# Varying a nanobody against a Polyporales lipase

Our target is an extracellular lipase from Polyporales, possibly one domain of it: MVQDGQISFYTNAFSPHCHRVHIALEETMADYTLVTIDLLKKPEWYSLKVNPAGKIPAITYGGPKHPPNEPSPDATVLVESMVIVEFLAELFPSSRLLPRDPIHRARARILVSVADSKVVDGFRGFFFAGAPADALFALFEAVQALLPPAGFAVGDGWSIADIAAAPFLVRALMLLEHEIGTYPVGEGRKALEALRGSCSMWRT

Our starting binder is this nanobody: QLQLVESGGGLVQAGGSMRLSCAASGTVSPMIIGWHRQAPGKQRELVAKIYGDSTYYDDSVKGRFTISRDNTKNTVYLQMNSLKVEDTAVYYCAAVPGEDFLGYYWGQGTQVTVSS

This is the structural model for those sequences.
Amino acid sequence: MVQDGQISFYTNAFSPHCHRVHIALEETMADYTLVTIDLLKKPEWYSLKVNPAGKIPAITYGGPKHPPNEPSPDATVLVESMVIVEFLAELFPSSRLLPRDPIHRARARILVSVADSKVVDGFRGFFFAGAPADALFALFEAVQALLPPAGFAVGDGWSIADIAAAPFLVRALMLLEHEIGTYPVGEGRKALEALRGSCSMWRT
Amino acid sequence: QLQLVESGGGLVQAGGSMRLSCAASGTVSPMIIGWHRQAPGKQRELVAKIYGDSTYYDDSVKGRFTISRDNTKNTVYLQMNSLKVEDTAVYYCAAVPGEDFLGYYWGQGTQVTVSS
């Protein structure tokens, strides 16, 4: 219930990986400072003082309060979206983002693993590399196979499983609707109709 | 934040030509950039897009419109030839900045009016 360390969240609204962490911060009711990073003109201080890899998302946790562009050397920097999400789930166990039941927890982690393993191929191949939609459909099919017909992925509320998949699936549907990607005009809407025909959960 | 500014619109006679420009505040070569149009009372529709060396066109403009880019000026162009009255619309530039950045930015639009 009581948050013990300060959190700064280095993010960009258009990143689906950052979106995962943002959902977790909000679902845990964490107190955090949101710091927007311009991905096209990254500030020099970000790589120099926060994350040498220059990637987002990142959070800093703990240490004395410092400005976000000069984080305390005593703060811990955490990177990788699902690493950060699981950290927040453990820090705030009352959120129940990490299921307490061992079987539910294992099922949640299976869906996380499937989502992470198929996201790059499903998005990169179809949207950016001119590949057929097969990998994108495989991602949706693999997630659908692990979901109940309605409701949340595991149990009766949000979990790390929903957080892992939703930001990518929603964005894939949006990109298809607007024909954004390296495919012939019209193929995005064809793919969208195929997905909506296979399961109503893809209708949003 | 990425900014996109369209220019080059205006009034043109049917059968004429016009070139639209989309100036970006960042490097355009890694982006998927598209031109969309919205006629009065209609939904916005994609007419052309470019990524790397690949270009894609809606069937209604194929052979008449050409999309291109100039990476040194961070600008994407839409050359519109053999214009028809039904090409009348507000034309919007939109971009996805890269593979790890799955959202898109819109420009403010430029009006193209084709008179008979």

Let's look at the site. The nanobody's CDR3 meets lipase loop residues F14, L39 and L40 and helical residues including F123, F128, R171 and H178. Its CDR2 lies along the lipase loop from E179 to V185. Numbering runs sequentially along each chain, with no antibody scheme.

Every structure and effect on binding here is computed, not measured. Each round mutates the best design so far, the parent sequence.

## Round 1: L102Y

We begin in CDR3 with L102Y, which leaves predicted binding about unchanged. Both residues make a backbone hydrogen bond with lipase F14 and touch P16 and F123. Tyrosine loses the contacts with F128 and R171, while binder F101 picks up lipase L40. The ring seems tolerated without benefit, so leucine stays.

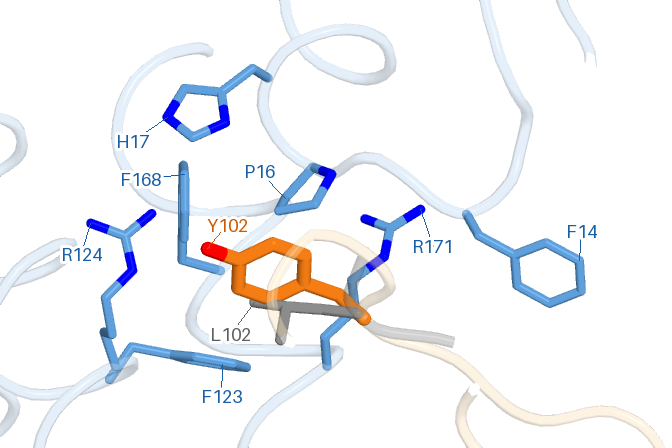
L102Y near lipase F14, P16 and F123, with the old side chain gray, the new one orange and target residues blue. Dashes in these pictures mark polar contacts in a single prediction; the discussion ignores those that don't recur across predictions.

## Round 2: K49Y/Y56H

In CDR2, K49Y/Y56H is predicted to diminish binding. Binder K49 hydrogen-bonds to the backbone of lipase E179, G181 and Y183, while binder Y56 rests on T182, Y183 and P184. The variant cannot be placed reliably. Tyrosine probably cannot reproduce the bonds of lysine's ammonium group, though either mutation could be responsible.

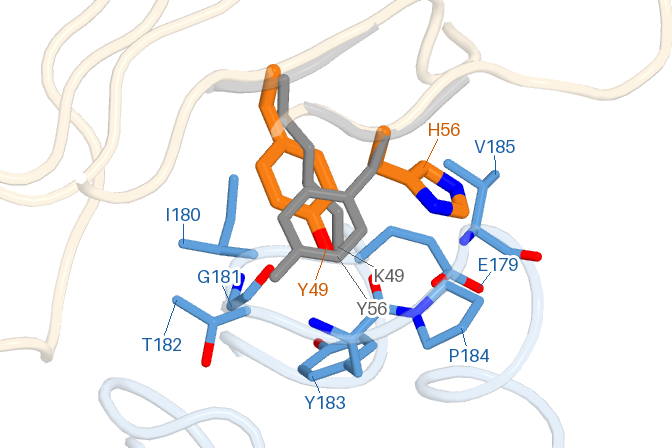
K49Y/Y56H laid onto the parent's pose, along lipase E179 to V185.

## Round 3: F101R

F101R, in CDR3, scores below the parent sequence. The phenylalanine lies against lipase N12, F14 and L39; where the arginine would sit is uncertain. A charged group may be a poor match for this largely greasy patch.

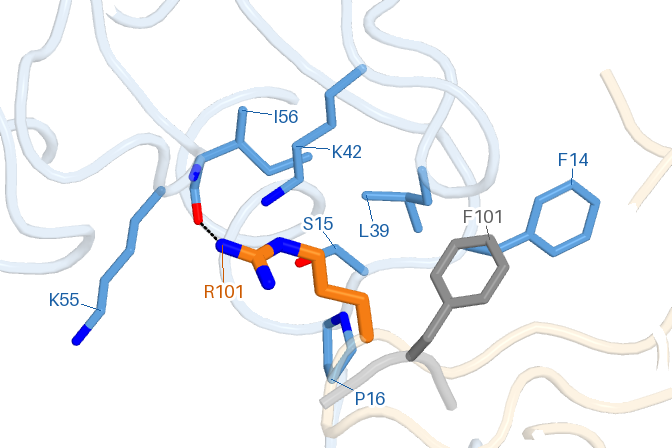
F101R with lipase F14, P16, L39 and K42.

## Round 4: K49L/Y57F

The CDR2 pair K49L/Y57F is expected to reduce affinity. Binder Y57 only grazes lipase V185, whereas K49 supplies hydrogen bonds that a leucine side chain cannot make. That makes the lost lysine the likelier cause, but with paired mutations and no dependable structure, this remains an inference.

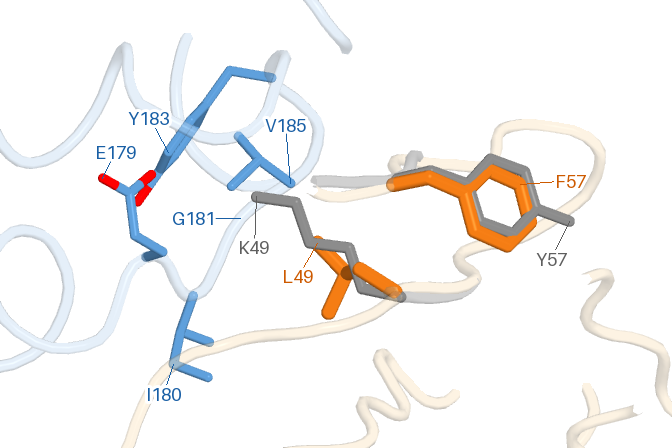
K49L/Y57F superimposed on the parent's pose, beside lipase E179, G181, Y183 and V185.

## Round 5: Y56S

Y56S, also in CDR2, is predicted to boost binding. Serine gives up the ring's contacts with lipase T182 and Y183, keeps P184, and hydrogen-bonds to the backbone of V185. Binder K49 now touches V185 too. A small polar residue may let these loops settle together. We carry Y56S forward.

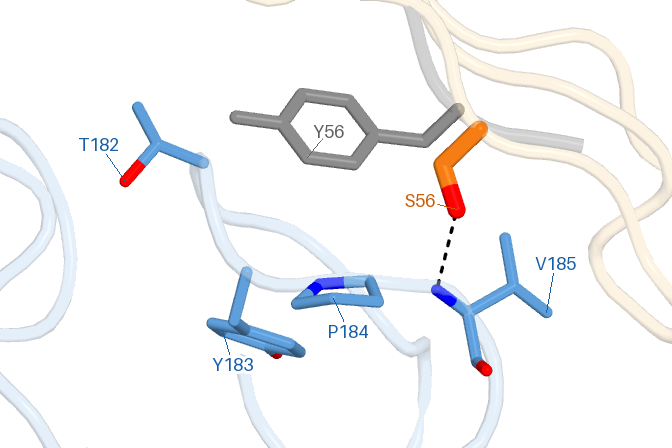
Y56S beside lipase T182, Y183, P184 and V185.

## Round 6: E99Y/G103I

With E99Y/G103I in CDR3, the modelled interface deteriorates. In the parent sequence, E99 leans on lipase F128 and G103 just brushes lipase F14. The variant's contacts are unresolved. Isoleucine might crowd a turn that needs glycine's flexibility, but we cannot separate that from the tyrosine's effect.

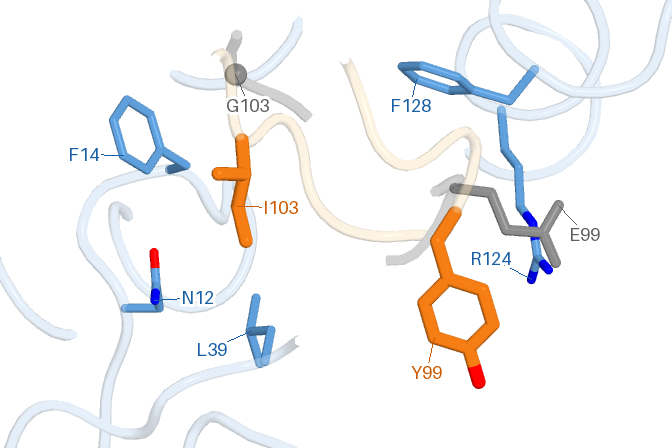
E99Y/G103I with lipase F14, R124 and F128.

## Round 7: I32P

Moving to CDR1, I32P scores far below the parent sequence. Isoleucine sits against lipase F128 and G181, bridging a helix and a loop, and no trustworthy pose emerges with proline. Proline restricts the backbone and lacks an amide hydrogen, so it may disturb the nanobody's local fold as well as this packing.

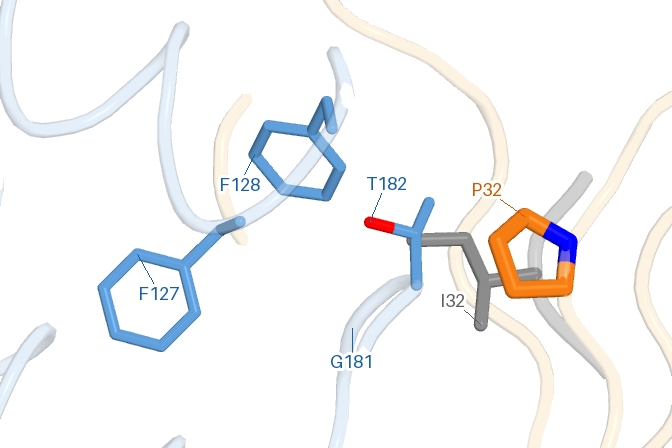
I32P near lipase F127, F128, G181 and T182.

## Round 8: D58N/Y105F

D58N/Y105F, spanning CDR2 and CDR3, is expected to reduce affinity. Before and after, binder residue 58 skims lipase V185 and residue 105 rests on lipase F14. A charge and a hydroxyl are gone, but the contacts do not explain the result.

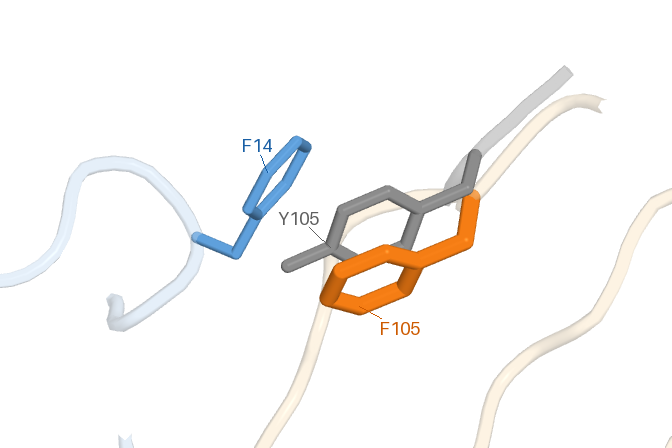
Y105F beside lipase F14.

## Round 9: F101M

F101M in CDR3 scores about level with the parent sequence. Here phenylalanine touches lipase L39 and L40, whereas methionine touches F14 and L39; binder Y51 also gains lipase F128. Recall the arginine: together, these variants suggest that hydrophobicity matters more here than a ring. F101 stays.

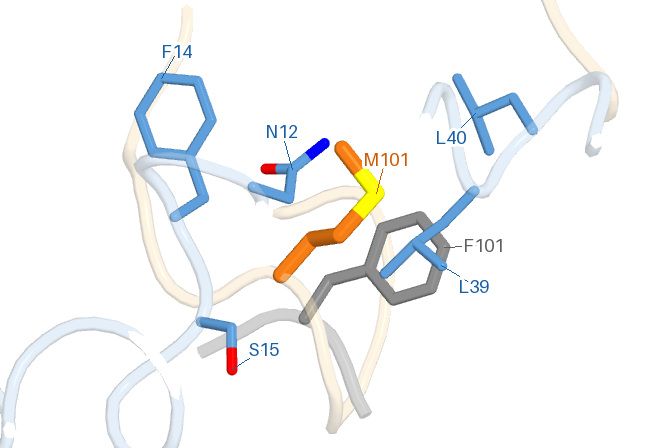
F101M among lipase F14, L39 and L40.

## Round 10: I32V/V96T

Combining CDR1 and CDR3 mutations, I32V/V96T is predicted to diminish binding. Both original residues press on lipase F128, with I32 also reaching the target's G181 and V96 its I180. The variant has no reliable placement. Shortening one side chain and making the other polar plausibly weakens a shared hydrophobic cluster.

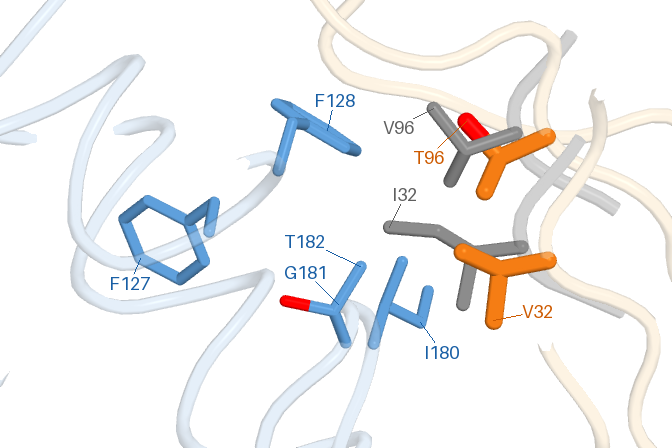
I32V/V96T with lipase F128, I180 and G181.

## Round 11: Y104L

With Y104L in CDR3, the modelled interface improves greatly. Tyrosine contacts lipase H178 and I180; leucine contacts F14 and I180. Its neighbours shift too: binder D100 meets lipase R124, binder F101 trades lipase L39 for F123 and F128, and binder L102 leaves lipase P16 and F123. A compact, nonpolar side chain may let the whole loop seat better. Y104L joins the parent sequence.

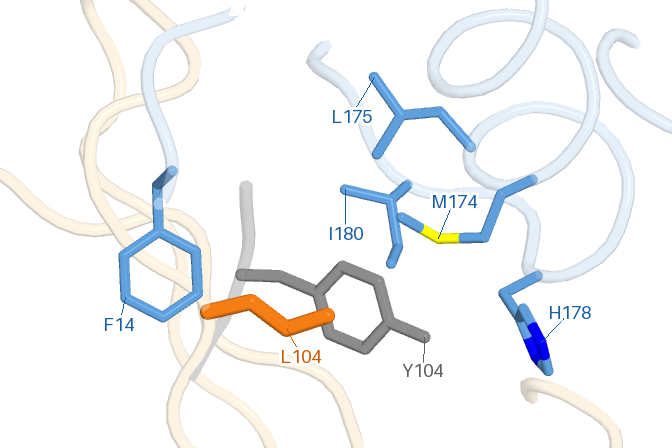
Y104L among lipase F14, M174, L175, H178 and I180.

## Round 12: V96L/F101M

Staying in CDR3, V96L/F101M is expected to enhance affinity. Leucine keeps lipase F128 and I180 and extends to L175. Residue 101 keeps lipase F14 but leaves the helical residues, including F123 and F128, for L39 and L40. Binder D100 loses its salt bridge to lipase R124, which binder E99 now contacts. Binder I32 and Y51 gain lipase I180 and F128, respectively.

Fuller packing by leucine is a tempting explanation, but F101M alone was tested in a different parent, so the credit stays with the pair. Both carry forward.

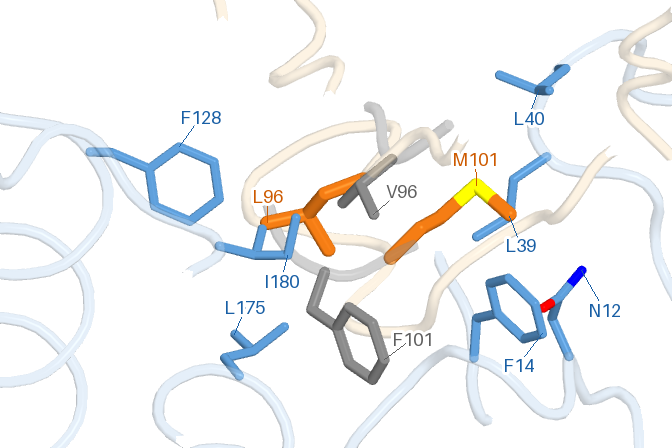
V96L/F101M with lipase F14, L39, L40, F128, L175 and I180.

## Round 13: S56Y/E99R

S56Y/E99R, across CDR2 and CDR3, scores above the parent sequence. The returning tyrosine exchanges serine's hydrogen bond to lipase V185 for packing against T182 and Y183. Arginine keeps lipase F128 but loses glutamate's salt bridge to R124, and binder K49 no longer touches V185.

These contacts do not readily explain the gain. Since serine scored above tyrosine earlier, either the preference depends on context or arginine outweighs a cost. We keep both mutations.

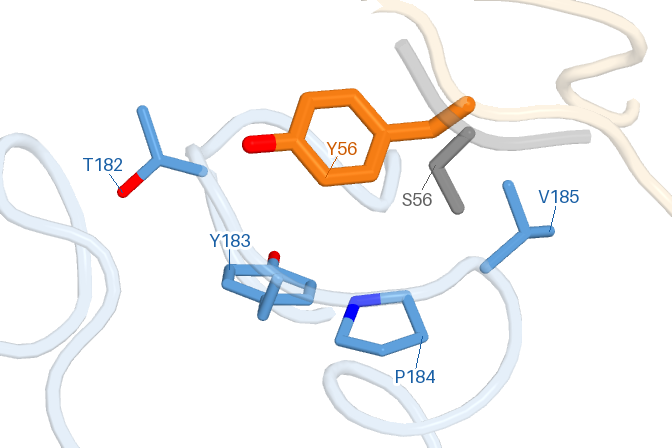
S56Y beside lipase T182, Y183, P184 and V185.

## Round 14: L104K

L104K in CDR3 is predicted to diminish binding sharply. In this parent sequence, leucine nestles among lipase M174, L175, H178 and I180. The lysine variant's position is uncertain, but burying a charge in that mostly nonpolar pocket would probably be costly.

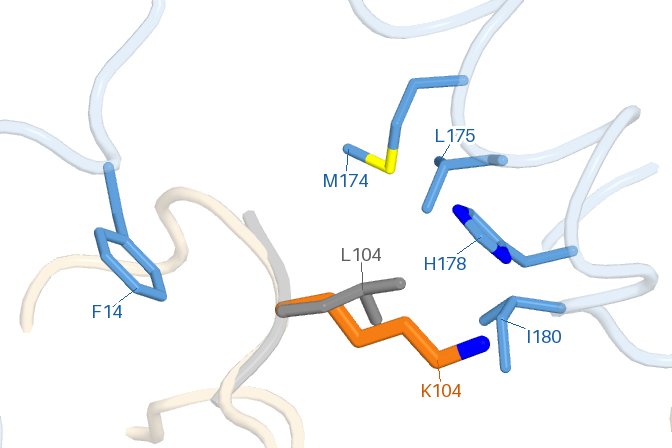
L104K laid onto the parent's pose, among lipase M174, L175, H178 and I180.

## Round 15: K49N/L104W

K49N/L104W, in CDR2 and CDR3, is expected to reduce affinity greatly. No convincing complex emerges. Asparagine may be too short for lysine's bonds to the lipase backbone at E179, G181 and Y183, and tryptophan too bulky for leucine's pocket. Either could account for the drop, and the parent sequence stands.

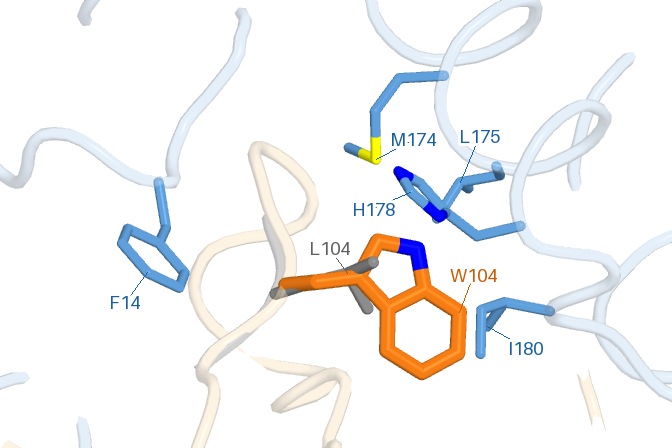
L104W superimposed on the parent's pose, near lipase M174, L175, H178 and I180.

## What this target wants from a binder

The best design comes from round 13. It carries V96L/E99R/F101M/Y104L, has a confidently predicted interface and scores far above the start.

Here is its sequence: QLQLVESGGGLVQAGGSMRLSCAASGTVSPMIIGWHRQAPGKQRELVAKIYGDSTYYDDSVKGRFTISRDNTKNTVYLQMNSLKVEDTAVYYCAALPGRDMLGLYWGQGTQVTVSS

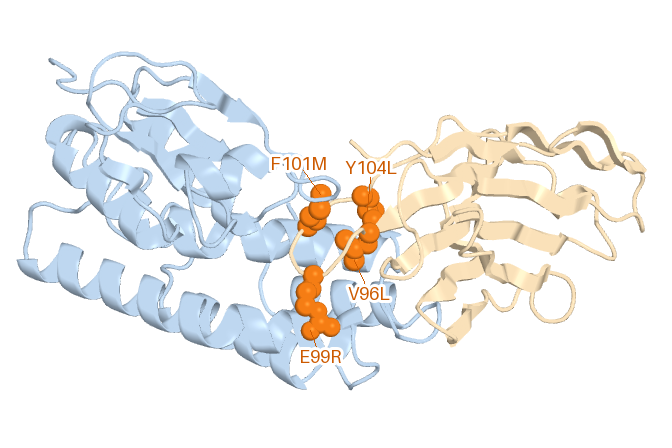
The whole final complex, with the target pale blue, the binder pale orange and side chains that differ from the start as orange spheres.

So what do the predictions favor? First, a hydrophobic centre. The clearest preference is leucine at binder position 104, facing lipase M174, L175, H178 and I180. Binder I32 and L96 cover lipase F128 and I180, while methionine or phenylalanine at 101 suits the patch around lipase F14 and L39. Binder L102 adds packing and backbone hydrogen bonds to lipase F14 and R171, with tyrosine tolerated.

Second, they favor keeping binder K49 to bond with the backbone of the lipase loop, although its replacements all come paired with other mutations. Position 56 can use serine's hydrogen bond or tyrosine's packing, and the salt bridge from position 99 appears dispensable.

Finally, the predictions argue against proline at 32, positive charge at 101 or 104, large aromatics at 104, and making the pair at 32 and 96 smaller and more polar.